User: The target is the flagellar transcriptional regulator FlhD: MSATSEMLAEINEVNLSYLLLAQRLLREDKAMGMFRMGISEELADVLANLTLAQTVKLAASNQMLCRFRFDDHALLSSLADKGRSSAVSHAHSAILMAGQPVESLR
The starting nanobody, numbered sequentially, is: EVQLVESGGGLVQAGGSLRLSCVASGITYSINNMAWYRQPPGNERDWVATIMSRIILYADSVKGRFTVSRDNAKNTLYLQMNSLEPEDTATYYCWDFQRKIWGQGTLVTVSS

The predicted pose of the binder on its target:
Amino acid sequence: MSATSEMLAEINEVNLSYLLLAQRLLREDKAMGMFRMGISEELADVLANLTLAQTVKLAASNQMLCRFRFDDHALLSSLADKGRSSAVSHAHSAILMAGQPVESLR
Amino acid sequence: EVQLVESGGGLVQAGGSLRLSCVASGITYSINNMAWYRQPPGNERDWVATIMSRIILYADSVKGRFTVSRDNAKNTLYLQMNSLEPEDTATYYCWDFQRKIWGQGTLVTVSS
């Protein structure tokens, strides 16, 4: 079994787990689910209404369906730096998790 | 070049059991992400069960009665069908999600 084939299978598994969790969150509390997932109401409505068969089919993508919420790798690298103030790093992480652009953190 | 061949279908009385097999053949083939579908006579193909790596899911209509498994050493996907009902009558197909190919199908007929 090739390493590439194994990684693609793992992508599908992660996608399926992600979609199943998303559906559970959105069906329990749509507003909170949207907040935790970082997704629009339009997408939330689509995901919450997928049948299990449709969910499995969508999960079988060769690409990750979830995307990393933070686009600024420099900020993430600063979180990994040894000796950096944890307060500054926590503020940056909180801003990113809330979906605000990094430049708004001044 | 890559093929899926189902077998194990047949006629069985309600309450009975069957075990279907889907053998994958071809160069460097893995069956990590597979599904079973079925097509009742005169109807569309319906999803039955999926195995994606370690996640296994079943349609509500078969949960508790059917079990999917795979043997990667033999490149074989299995569907153990217990407590069969007439509504389970269909041609059963295996599906490979990565390669997007169907098997030939194997007919299961459940008599009442």

Expert: All structures and binding outcomes here are computed predictions, not measurements.

User: What does L57S do in the binder's CDR2?

Expert: The mutant is predicted to bind worse than the starting design, our template. Leu57 rests against the target's Leu16 and Leu20, while the serine mutant cannot be placed with confidence. A small polar side chain probably leaves this hydrophobic patch uncovered.

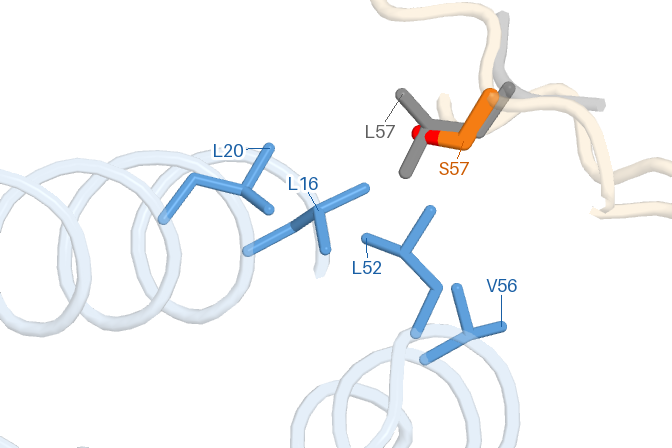
L57S near the target's Leu16 and Leu20, with the old side chain gray, the new one orange and target residues blue. These views use one predicted model apiece and draw its polar contacts as dashes; the text counts only contacts that most of the models share.

User: What about R54F in CDR2 with F97W in CDR3?

Expert: Predicted affinity falls. Phe54 trades arginine's salt bridge to the target's Glu13 for packing and a backbone hydrogen bond. Trp97 keeps phenylalanine's contacts with the target's Val56 and Ala60 and adds Lys57, while the binder's Met52 leaves the target's Ala59 and Ala60. Neither mutation can be blamed individually.

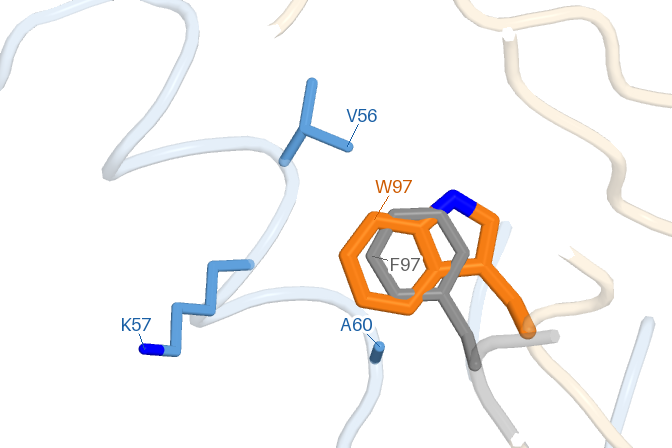
F97W beside the target's Val56, Lys57 and Ala60.

User: And S53T, in CDR2?

Expert: Predicted binding is essentially unchanged. Threonine, like serine, hydrogen-bonds to the target's Glu13. Binder residues 53 to 55 gain backbone hydrogen bonds to that glutamate, but Arg54 loses its salt bridge and Met52 some packing, so the changes may cancel.

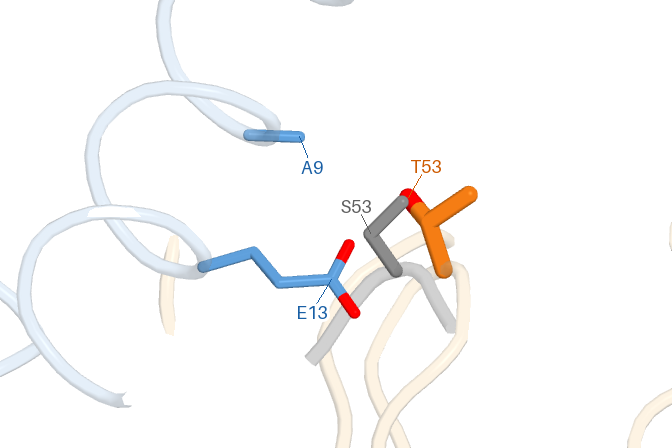
S53T with the target's Ala9 and Glu13.

User: How does R99F in CDR3 fare?

Expert: It performs about like the template in silico. Neither arginine nor phenylalanine makes lasting contact with the target here, which probably explains why such different side chains are interchangeable.

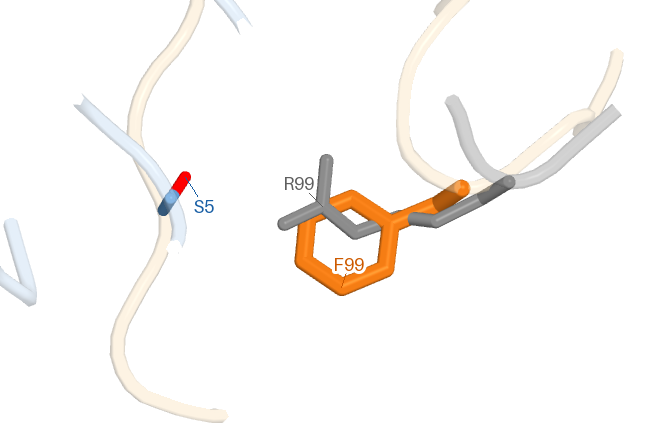
R99F and the target's Ser5.

User: What happens with N33D in CDR1?

Expert: It is predicted to weaken binding. Aspartate keeps asparagine's contact with the target's Ala9 and even adds a hydrogen bond to Asn12, so the contacts don't explain the loss. A negative charge may be unwelcome near the target's Glu13.

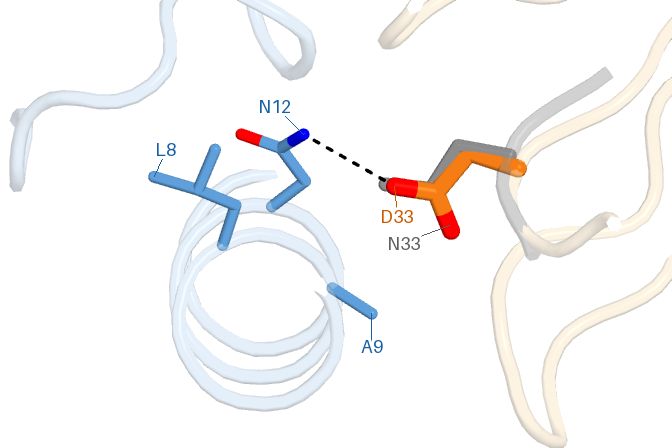
N33D beside the target's Leu8, Ala9 and Asn12.

User: And Q98L, in CDR3?

Expert: Predicted affinity rises, and this mutant becomes the template. Gln98 only grazes the target's Ser5, Leu8, Ala9 and Asn12, whereas leucine settles against Leu8 and Ala9. Its nonpolar side chain seems a better match for this hydrophobic part of the helix.

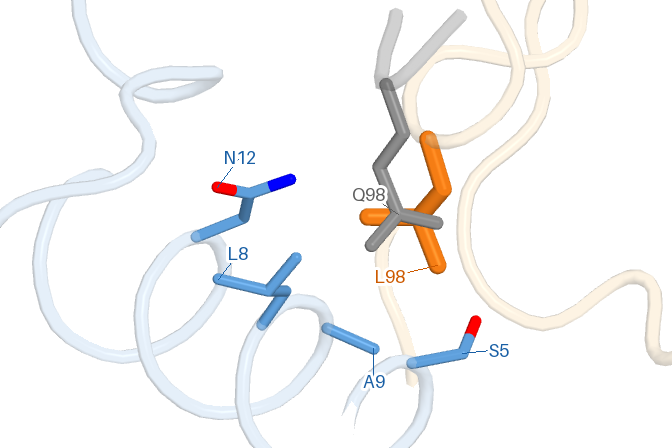
Q98L among the target's Ser5, Leu8, Ala9 and Asn12.

User: What does I55V do in CDR2?

Expert: It underperforms the new template in silico. Ile55 spans the target's Glu13, Leu16 and Ser17, but valine, one carbon shorter, reaches only Leu16. That extra reach appears to matter.

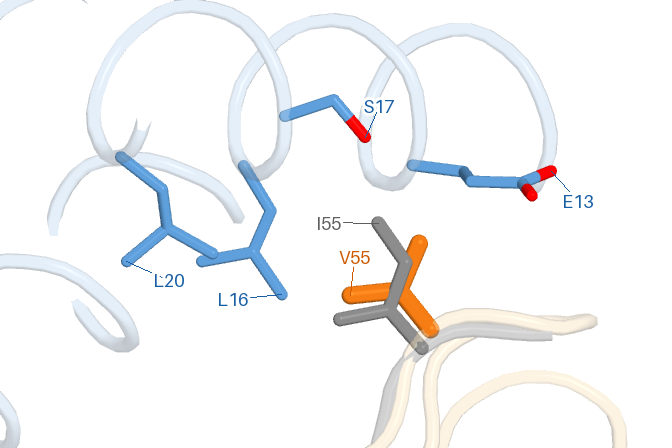
I55V with the target's Glu13, Leu16, Ser17 and Leu20.

User: What if T50V and S53K are combined in CDR2?

Expert: Predicted affinity stays about level. Val50 meets the target's Val56 just as the similarly shaped threonine does. Lys53 loses serine's side-chain hydrogen bond to the target's Glu13 and bonds through its backbone instead, forming no salt bridge despite its charge.

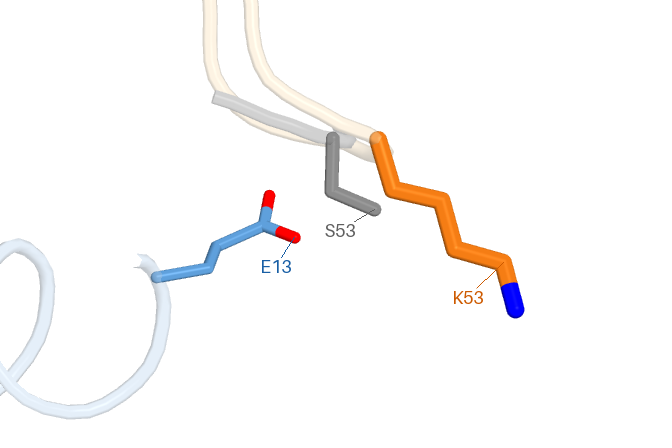
S53K beside the target's Glu13.

User: And R54H?

Expert: It makes little difference to predicted binding. Arginine's salt bridge to the target's Glu13 gives way to a glancing contact from histidine. The bridge therefore seems to contribute little, as is common for charge pairs exposed to water.

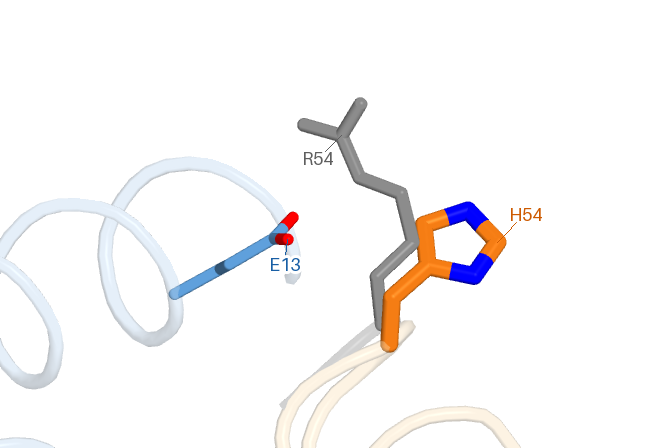
R54H and the target's Glu13.

User: How about T28G in CDR1 with F97Y?

Expert: The pair is predicted to bind better, and both mutations enter the template. Position 28 has no stable target contact before or after, and Tyr97 keeps the target's Ala60 while losing Val56. These contacts don't account for the gain, and neither mutation can be credited alone.

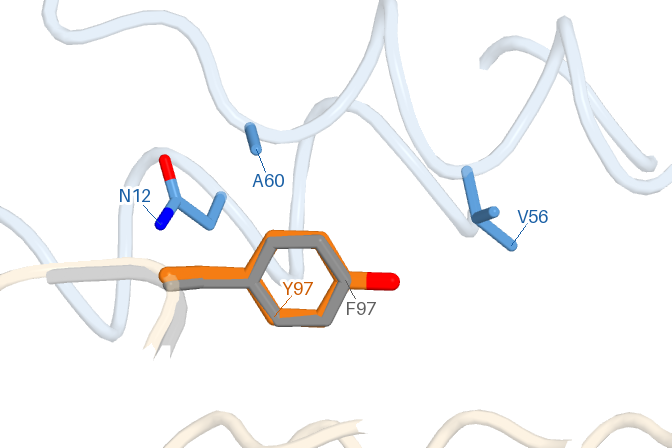
F97Y near the target's Asn12, Val56 and Ala60.

User: What does M52L do in CDR2?

Expert: Predicted affinity falls sharply. Met52 bridges the target's Asn12 and Leu16 to Ala60, but leucine misses Ala60, and the binder's Ile55 also loses the target's Ser17. Methionine's long, flexible chain probably fits where a shorter, branched one cannot.

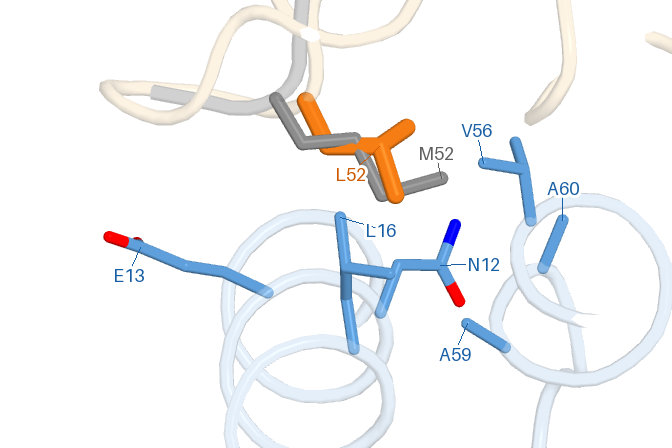
M52L among the target's Asn12, Leu16 and Ala60.

User: And N33S together with R54Y?

Expert: This mutant is predicted to bind far worse. In the template, Asn33 lies against the target's Ala9 and hydrogen-bonds to its backbone, while serine merely brushes Ala9 and Asn12. Tyr54 engages the target's Glu13 more closely than arginine now does, but the binder's Met52 loses the target's Ala60. Losing asparagine's grip is a plausible cause, though the pair leaves that unresolved.

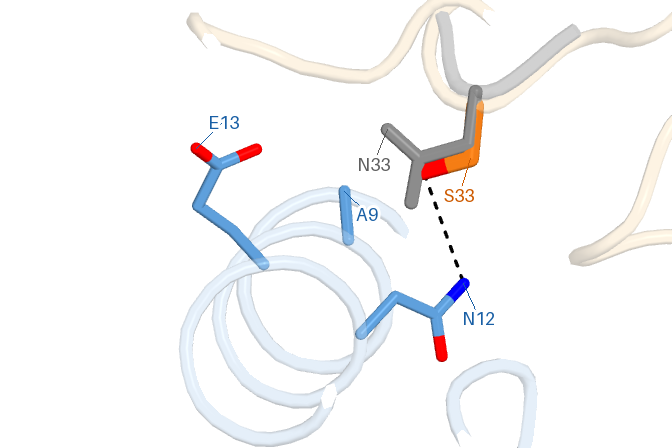
N33S with the target's Ala9, Asn12 and Glu13.

User: What about L98G?

Expert: It underperforms in silico. Glycine gives up leucine's contacts with the target's Leu8 and Ala9, and the binder's Thr50 and Met52 lose the target's Val56 and Ala60, respectively. New hydrogen bonds from the binder's Arg54 and Lys100 apparently don't make up for the lost packing.

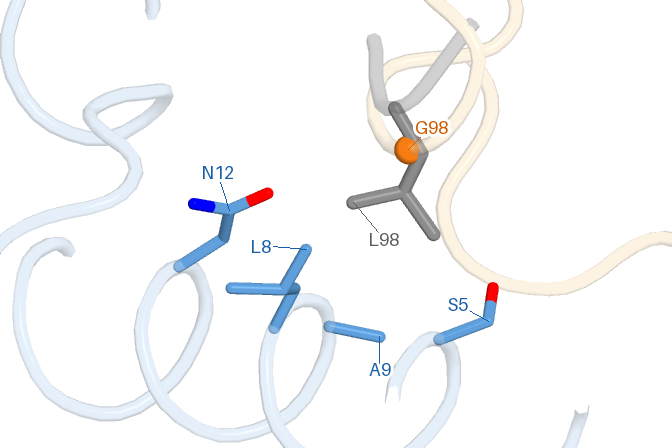
L98G near the target's Ser5, Leu8, Ala9 and Asn12.

User: And S53G?

Expert: It is predicted to strengthen binding, so it joins the template. Serine's hydrogen bond to the target's Glu13 disappears, leaving only a faint contact. However, the binder's Arg54 backbone now bonds to Glu13, and Met52 reaches the target's Ala59. Glycine may let the loop settle more snugly.

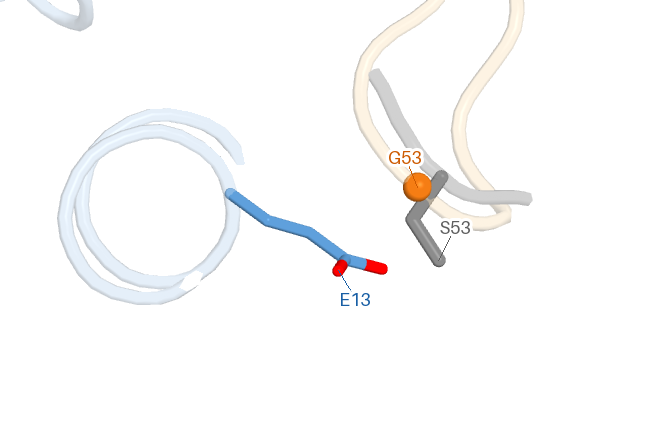
S53G beside the target's Glu13.

User: How does M52F fare?

Expert: Predicted affinity drops. Phenylalanine keeps methionine's contacts and adds the target's Glu13 and Val56. Meanwhile, Val56 loses the binder's Trp47 and gains Tyr97. The rigid ring may crowd its neighbors, so touching more residues need not mean fitting better.

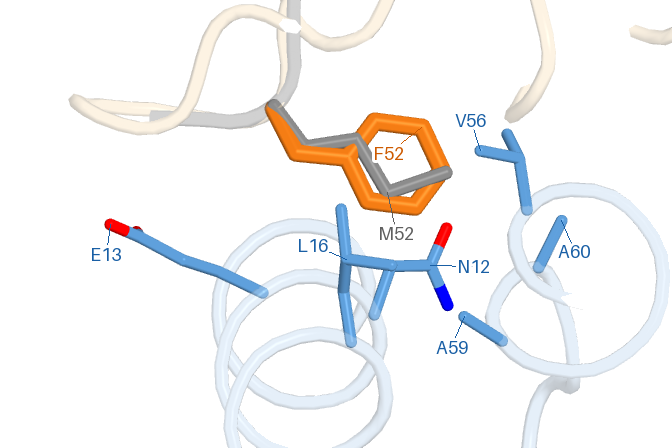
M52F among the target's Asn12, Glu13, Leu16, Val56, Ala59 and Ala60.

User: What happens with G53Y plus L57Y?

Expert: The mutant underperforms badly in silico. The template has Gly53 close to the target's Glu13 and Leu57 against Leu16 and Leu20, but with both tyrosines no reliable binding arrangement emerges. Either bulky ring, or both, could be obstructing the fit.

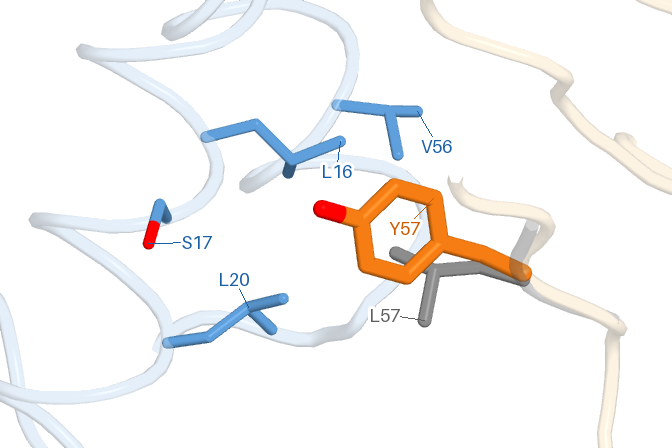
L57Y near the target's Leu16, Ser17, Leu20 and Val56, with the mutant overlaid on the template's pose.

User: And L98W?

Expert: It is predicted to bind worse. Tryptophan touches the target's Ser5 instead of Leu8 and Ala9, suggesting it is too large for leucine's spot. Hydrophobicity alone does not seem to be enough here.

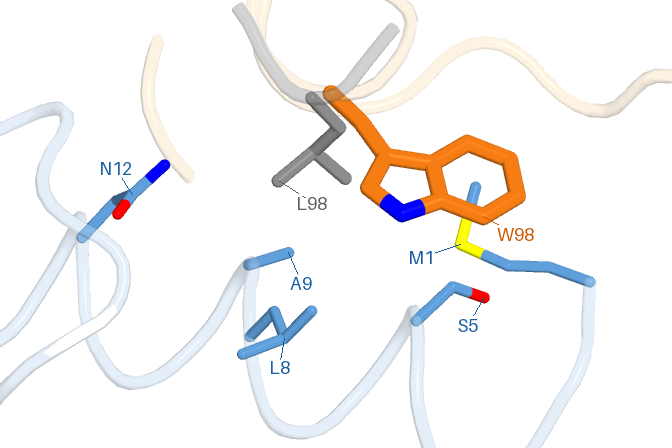
L98W with the target's Ser5, Leu8 and Ala9.

User: What does N32T do in CDR1?

Expert: Predicted binding hardly moves, and the template stays. Asn32 only skims the target's Ala9, and threonine leans on Met1 instead. Both contacts look peripheral.

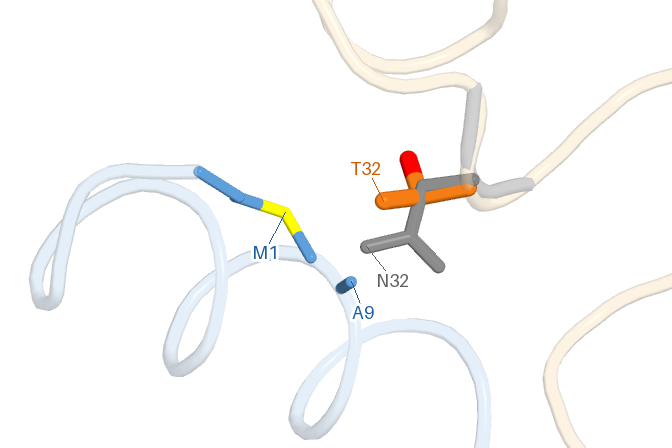
N32T with the target's Met1 and Ala9.

User: Which design comes out best overall?

Expert: The template carrying T28G, S53G, F97Y and Q98L, which is predicted to bind far better than the start, with a confidently modelled interface: EVQLVESGGGLVQAGGSLRLSCVASGIGYSINNMAWYRQPPGNERDWVATIMGRIILYADSVKGRFTVSRDNAKNTLYLQMNSLEPEDTATYYCWDYLRKIWGQGTLVTVSS

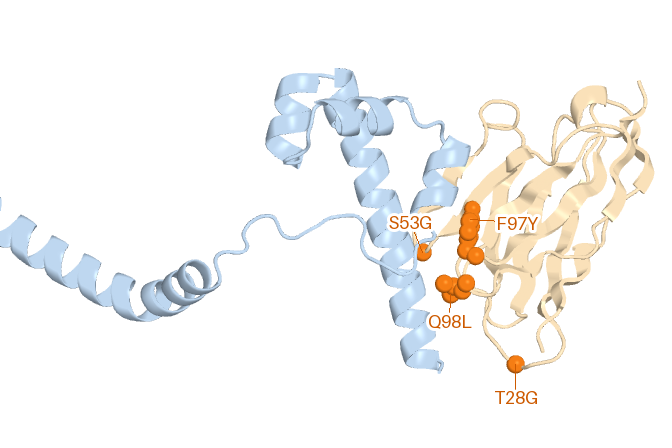
The final complex, with the target pale blue, the binder pale orange and side chains that differ from the start as orange spheres.

User: So what does this target want from a binder?

Expert: The predictions favor well-fitted, mostly nonpolar side chains against its helices. The binder's flexible Met52 links the target's Asn12 and Leu16 to Ala59 and Ala60. Ile55 and Leu57 cover the target's Leu16 and its neighbors, and medium-sized Leu98 covers Leu8 and Ala9. The binder's Trp47, never varied, lies across the target's Leu52, Ala53 and Val56, supported by Thr50 at Val56 and Tyr97 at Ala60, though tyrosine is favored only as tested, with Gly28.

Among the other binder positions, the predictions favor neutral Asn33 bonding to the backbone of the target's Ala9, and glycine at 53 beside Glu13. A salt bridge from position 54 looks dispensable, and positions 32 and 99 tolerate the changes tried.

They disfavor shrinking positions 55, 57 or 98, putting leucine or phenylalanine at 52, tryptophan at 98 or aspartate at 33, and pairing tyrosines at 53 and 57.